Scientist: The target is a protein adenylyltransferase from Methanomicrobiaceae, with this sequence: MKQVDPTKAILTKEEVISILKKEMPYLKEHFNVSEIALFGSYARDEADIKSDIDILVTYSKTPGMISFMKLENYLTDLFGVKVDLVLKNALRPNIGKSVLNEAMYA

The starting minibinder is: SDAEVLREAARQGGEHRVSDELAEVLMRFLERPAVYQRVFAAQGFELVPVPDDRPRLFRIKDGDKTYLGEVNYDRKTIRIERLEQ

This is the structural model for those sequences.
Amino acid sequence: MKQVDPTKAILTKEEVISILKKEMPYLKEHFNVSEIALFGSYARDEADIKSDIDILVTYSKTPGMISFMKLENYLTDLFGVKVDLVLKNALRPNIGKSVLNEAMYA
Amino acid sequence: SDAEVLREAARQGGEHRVSDELAEVLMRFLERPAVYQRVFAAQGFELVPVPDDRPRLFRIKDGDKTYLGEVNYDRKTIRIERLEQ
């Protein structure tokens, strides 16, 4: 019987940010990312095993629709956790304030 | 480009096969319309979800032309018809 690892660690917000910082040259070069931040349950230290990683992104050049989806997929593969990617300039005013208040920029 | 594929399909009308990636991004738009709507708008499209009796439906506005689209992810197709303005 293969052993399931019940102790698979949830990434900490510090680990997520560290990984994003290391990736920034690649993200800037290949995805035109200018700013990237963590928000949501991971940024609040409230993530559980089911939590998606919420990432806020600003682009230096307008992304194509598939390019945006590919960045979301790339980050999901990078973290091994589903990433919900959000454009900073798409935030609605009432929701955007809470997101911006908790955002941790890499 | 993906925008040109959608414009051409809308111009022709009817059912069109699309790439896996285009079908997938349309499904993501339907699941998270606020986020992806802004991404589509940057390509010159105003995609608008249709109220949810038919959750695979969307409107495409391209200049003064309006279309109704439906994505079938399993078949990797879209069906598009032009709406009168």

Colleague: All structures and binding effects here are predictions from modelled interfaces, not measurements.

Scientist: The first candidate is D2V. In the binder's first helix, D2 rests against the target's M65 and I66. What happens?

Colleague: Predicted binding is essentially unchanged, so the starting sequence remains the working design. Valine keeps I66 but loses M65, while new contacts elsewhere, including binder Y36 against target M69, may compensate.

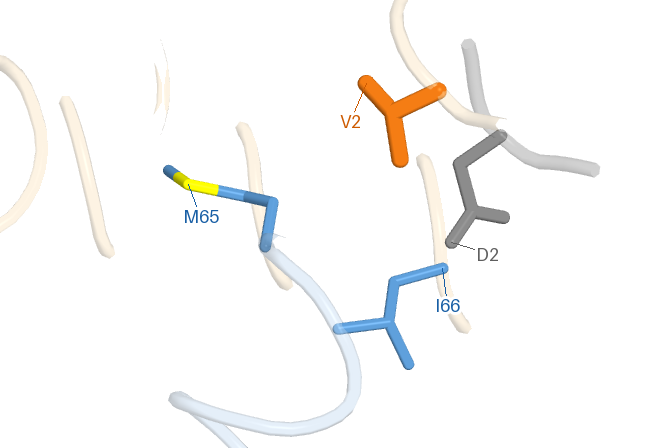
D2V beside target M65 and I66, with the old side chain gray, the new one orange and target residues blue. Dashes in these pictures mark polar contacts in a single prediction; the text follows the consensus of the predictions, so the two can differ.

Scientist: What about E21L+R32F? Binder E21, in helix 2, touches target I66 and forms a salt bridge with K70. The loop residue R32 pairs with target E72, touches D84 and hydrogen-bonds to the L85 backbone.

Colleague: Predicted affinity decreases sharply, and no reliable binding pose emerges. Replacing both charged partners with hydrophobic groups may be too costly, but neither mutation can be blamed individually.

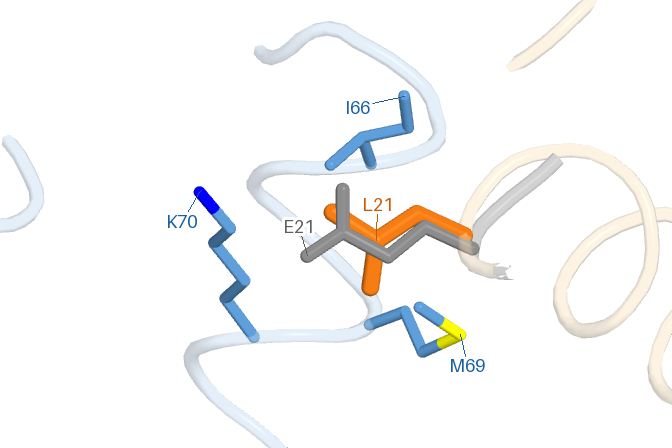
E21L with target I66, M69 and K70.

Scientist: And E21I alone, at that contact with target I66 and K70?

Colleague: It is a poorer predicted binder. Isoleucine lies against target I66, M69 and K70, but cannot form the salt bridge. The extra packing apparently does not make up for losing a polar group beside the lysine.

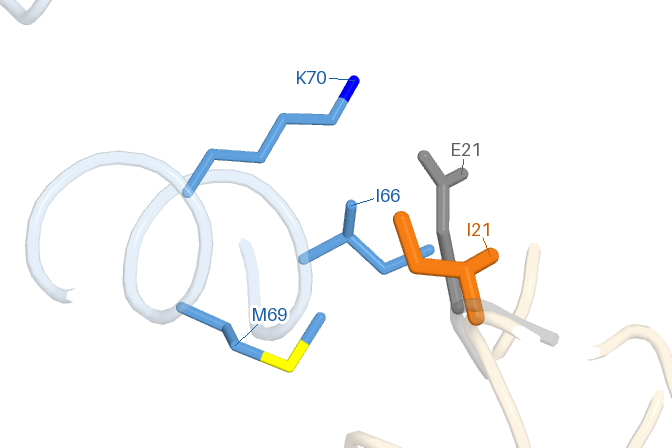
E21I with target I66, M69 and K70.

Scientist: How does E21Q fare in the same spot?

Colleague: It is predicted to be tolerated, with no real gain, so E21 stays. Glutamine touches only target I66. Since it also lacks the salt bridge, polarity or shape probably matters more here than charge itself.

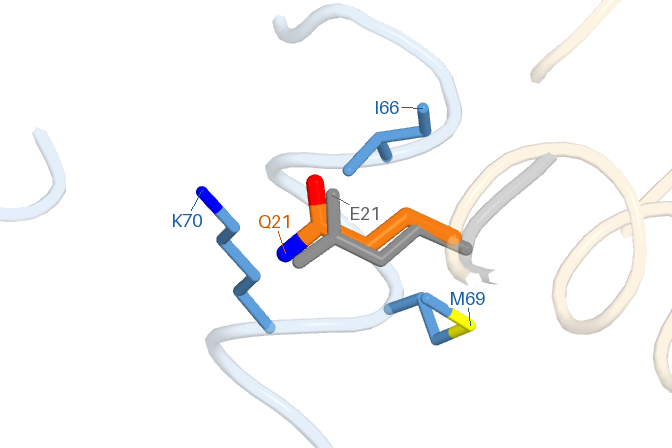
E21Q with target I66, M69 and K70.

Scientist: Next is L6E. Binder L6, in helix 1, only grazes target M65.

Colleague: This is predicted to be severely damaging, and the binder has no dependable placement. So small a contact hardly explains that. The leucine may support the binder's own hydrophobic core, where a charge would be costly.

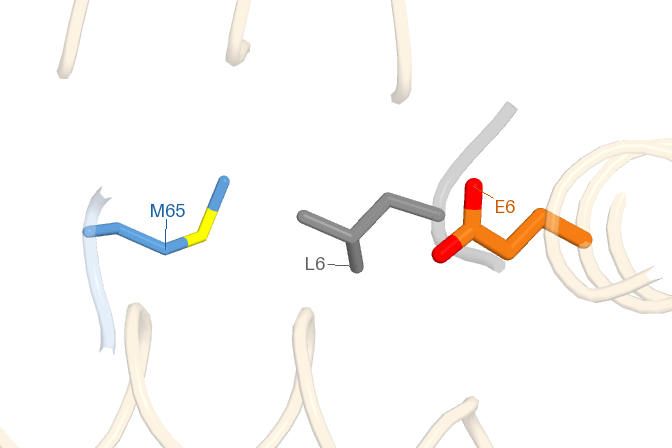
L6E overlaid on the working design's pose, near target M65.

Scientist: What about E21D+V35N? Binder E21 has its contacts with target I66 and K70, and V35, in helix 3, sits against target F68.

Colleague: Predicted affinity increases, and this becomes the working design. Aspartate keeps I66 and the K70 salt bridge and adds target M69. N35 hydrogen-bonds to target D84 and the L85 backbone, while binder R32 gives up its own bond to that backbone. An amide suits an exposed strand edge, but the credit belongs to the pair.

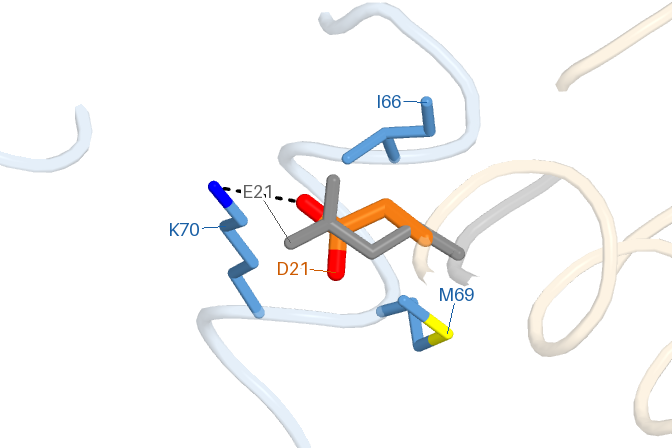
E21D with target I66, M69 and K70.

Scientist: From there, consider E24Y. Binder E24, in helix 2, leans on target M69.

Colleague: The candidate is predicted to bind much worse. Tyrosine still touches M69, and binder V25 even regains a contact with target I66, so the contacts do not explain the drop.

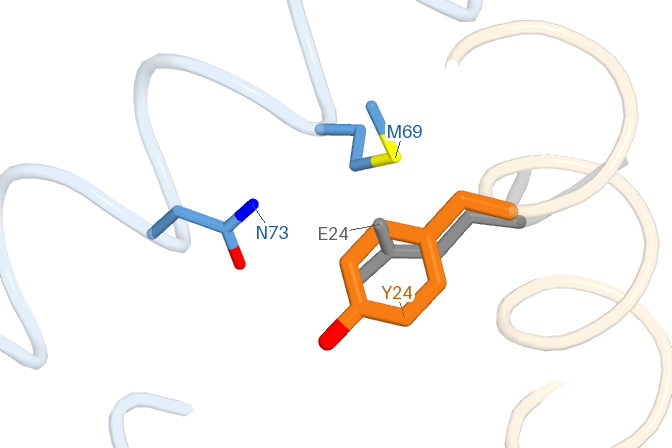
E24Y with target M69 and N73.

Scientist: And L22N? Binder L22, also in helix 2, just brushes target M65 and I66.

Colleague: Predicted binding is greatly reduced, with no trustworthy pose. Like L6, this leucine may hold the binder's helices together, a job that a small polar side chain would do badly.

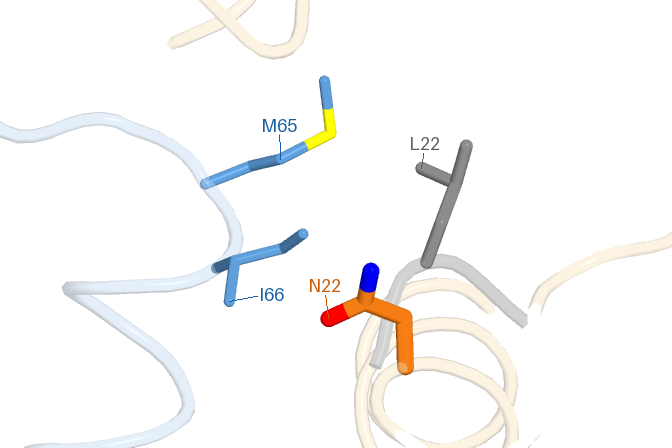
L22N overlaid on the working design's pose, near target M65 and I66.

Scientist: What does E24I do at the contact with target M69?

Colleague: Predicted affinity decreases, though less than with tyrosine. The M69 contact survives again. Both replacements are more hydrophobic and add no target partner of their own, so this may be a partly exposed position that suits glutamate better.

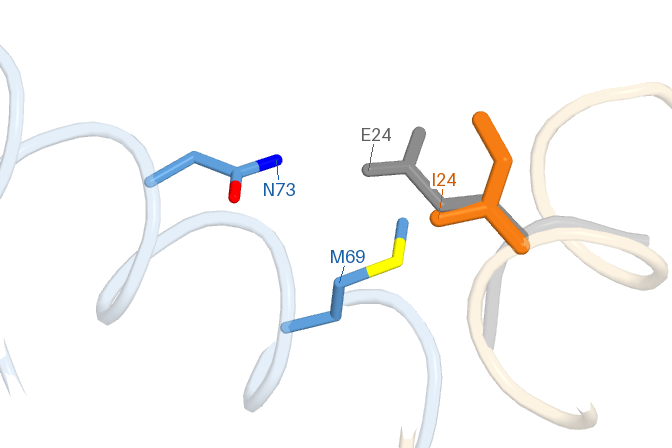
E24I with target M69 and N73.

Scientist: Next comes D2N. In the working design, binder D2 both touches target M65 and I66 and hydrogen-bonds to their backbone.

Colleague: It is predicted to bind worse. Asparagine keeps the packing but loses the hydrogen bonds. A carboxylate probably caps the exposed NH groups at the start of this target helix better than an amide can. Valine was tolerated in the starting design, where those bonds were not seen.

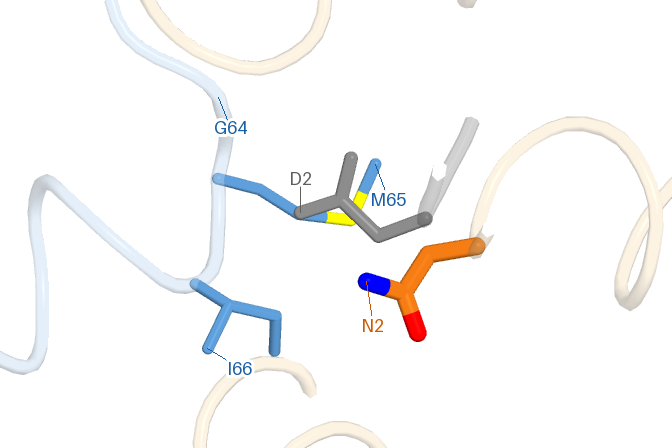
D2N with target G64, M65 and I66.

Scientist: What about Y36H+Q43K, both in helix 3? Binder Y36 lies against target F68 and M69 and hydrogen-bonds to E72, while Q43 bonds to the target's P63 backbone.

Colleague: This is a far poorer predicted binder, without a credible pose. Histidine offers less surface and reach than tyrosine, and lysine swaps an amide for a charge. Either mutation, or both, could be responsible.

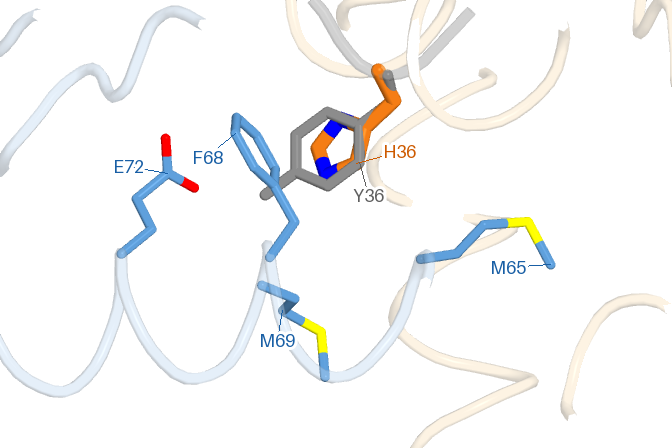
Y36H with target M65, F68, M69 and E72.

Scientist: And A42L? Binder A42, in helix 3, hardly reaches target T62.

Colleague: Predicted binding is improved, and the mutation joins the working design. Leucine settles against T62, and binder V25 recovers its contact with target I66. The longer side chain probably fills spare room beside this target loop.

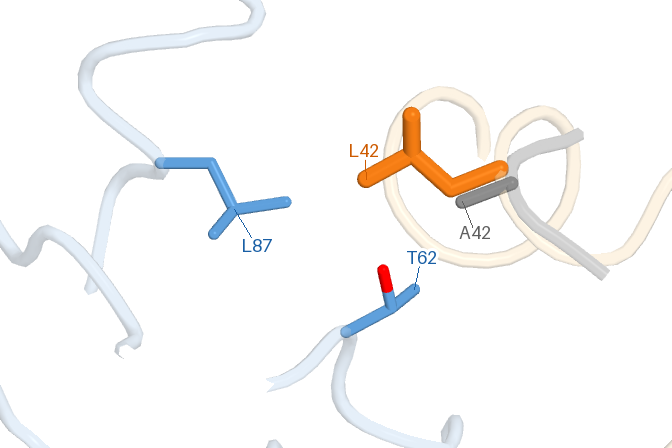
A42L with target T62 and L87.

Scientist: How about V39W? Binder V39, in the same helix, nestles among target M65, F68 and L87.

Colleague: It is predicted to be highly damaging. Tryptophan keeps those partners and adds target G64, but binder Y36 loses its packing against target M69 and E72, and binder L42 leaves target T62. The ring seems too large for the site and may push its neighbors away.

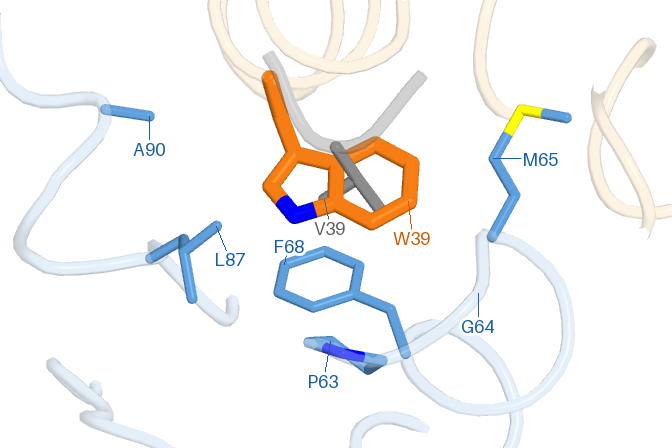
V39W with target P63, G64, M65, F68, L87 and A90.

Scientist: Next is R32K. Binder R32 now forms a salt bridge with target D84 and sits near the similarly charged K82.

Colleague: The candidate is predicted to bind better and becomes the working design. Lysine pairs with both target E72 and D84, although K82 is still close. Its compact charged tip may fit between the acids more easily.

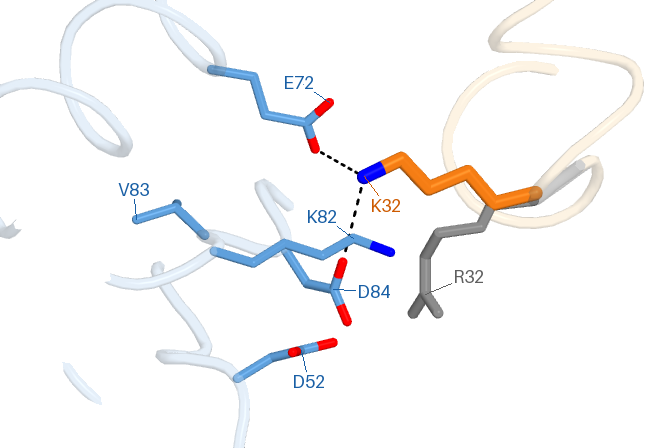
R32K with target D52, E72, K82, V83 and D84.

Scientist: What about D53G, in a binder loop with no consistent target contact?

Colleague: Predicted binding is about the same, so D53 stays. Glycine makes no lasting contact either, which fits a position away from the interface.

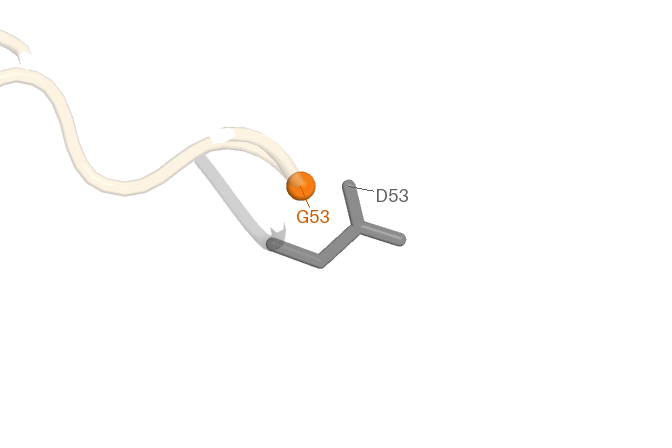
D53G, with no target residue close enough to be drawn.

Scientist: And D2Y, where the binder's aspartate touches target M65 and I66 and bonds to their backbone?

Colleague: Predicted affinity decreases steeply. Tyrosine touches only M65 and makes none of those hydrogen bonds. Binder K32 also trades target E72 for D52, and binder L42 and Q43 lose packing. The bulky ring may both remove the helix cap and shift the binder.

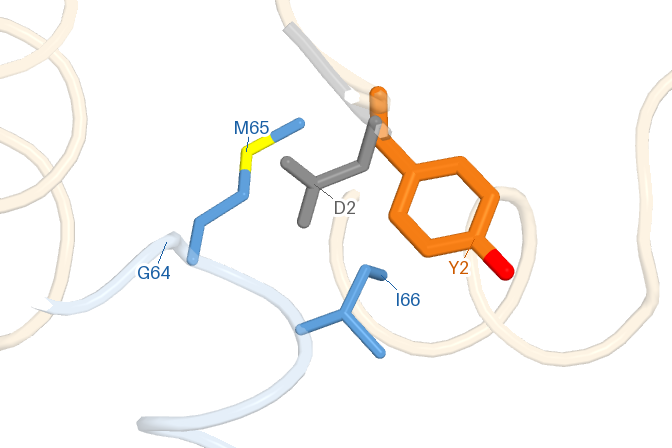
D2Y with target G64, M65 and I66.

Scientist: Consider R38P. Binder R38, in helix 3, rests on target A90 and lies close to target R92.

Colleague: It is predicted to be advantageous and enters the working design. Proline keeps the A90 contact and removes the positive charge near R92. Relieving that repulsion is a plausible reason, even though proline often disturbs helices.

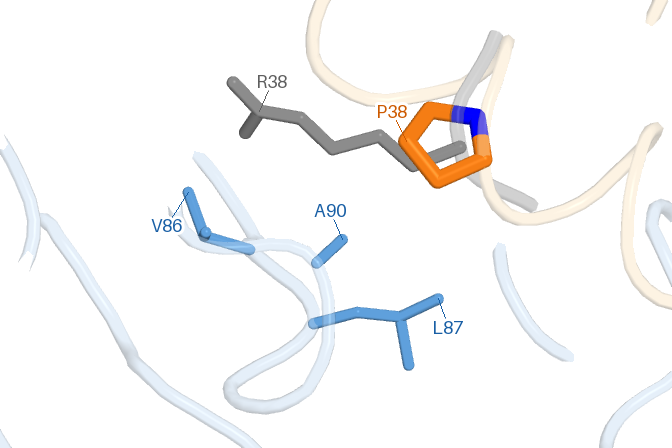
R38P with target V86, L87 and A90.

Scientist: What does Q43N do alone? Binder Q43 bonds to the target's P63 backbone and touches M65.

Colleague: It is predicted to be tolerated, without a clear benefit, so Q43 stays. The shorter amide keeps both interactions and adds target G64. That may be offset by binder V39 losing target M65 and binder L42 losing target P63.

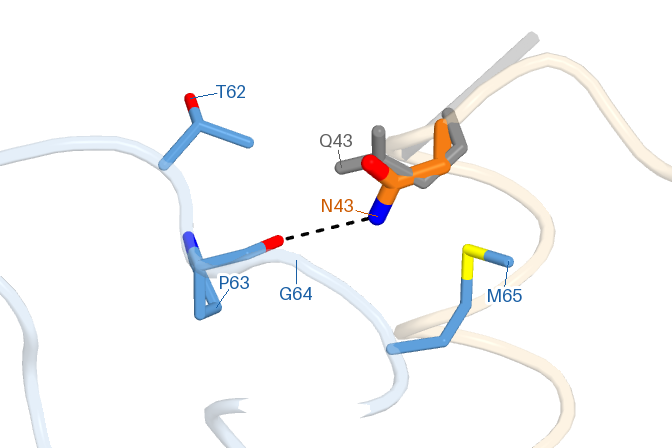
Q43N with target T62, P63, G64 and M65.

Scientist: And A10L? Binder A10, in helix 1, has no persistent contact with the target.

Colleague: It is a better predicted binder and becomes the working design. Leucine has no regular target partner either, so the contacts offer no explanation. It might improve packing within the binder.

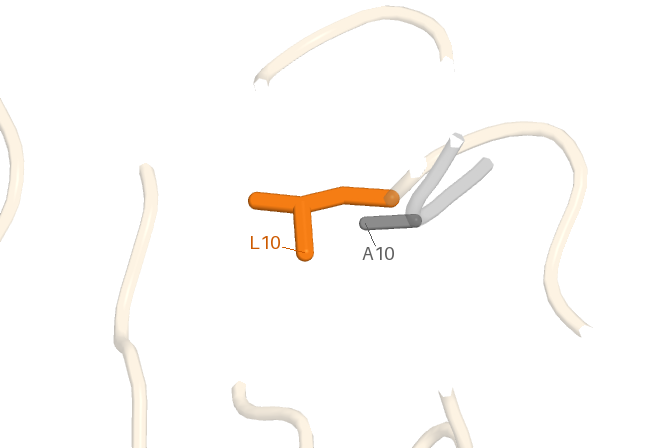
A10L, with no target residue close enough to be drawn.

Scientist: Which design comes out best overall?

Colleague: The one carrying A10L+E21D+R32K+V35N+R38P+A42L. It is predicted to bind far better than the starting design, with a confidently modelled interface. Its sequence is: SDAEVLREALRQGGEHRVSDDLAEVLMRFLEKPANYQPVFALQGFELVPVPDDRPRLFRIKDGDKTYLGEVNYDRKTIRIERLEQ

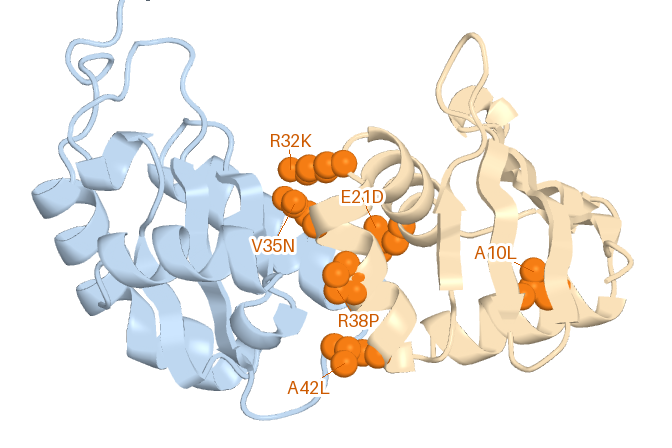
The final complex, with the target pale blue, the binder pale orange and side chains that differ from the start as orange spheres.

Scientist: So what does this target want from a binder?

Colleague: The predictions favor hydrophobic cover for the target's M65, I66, F68, M69 and L87, supplied by binder V25, Y36, V39 and F40. Fit matters: position 39 does better with valine than tryptophan, while position 42 benefits from leucine beside target T62 and P63.

Around that patch, they favor well-placed polar groups. Binder D2 caps the target helix at M65 and I66, and binder D21 meets target K70, although charge there seems optional. Binder R28 and Y36 engage target E72, and binder K32 bridges target E72 and D84. Amides at binder positions 35 and 43 reach the target backbone at L85 and P63. At binder position 38, near target R92, uncharged proline is preferred to arginine.

The predictions argue against asparagine or tyrosine at binder position 2, isoleucine at 21, and isoleucine or tyrosine at 24. They also favor leucine at binder positions 6, 10 and 22, where it probably supports the fold, and warn against polar replacements at 6 and 22 even though those side chains scarcely meet the target.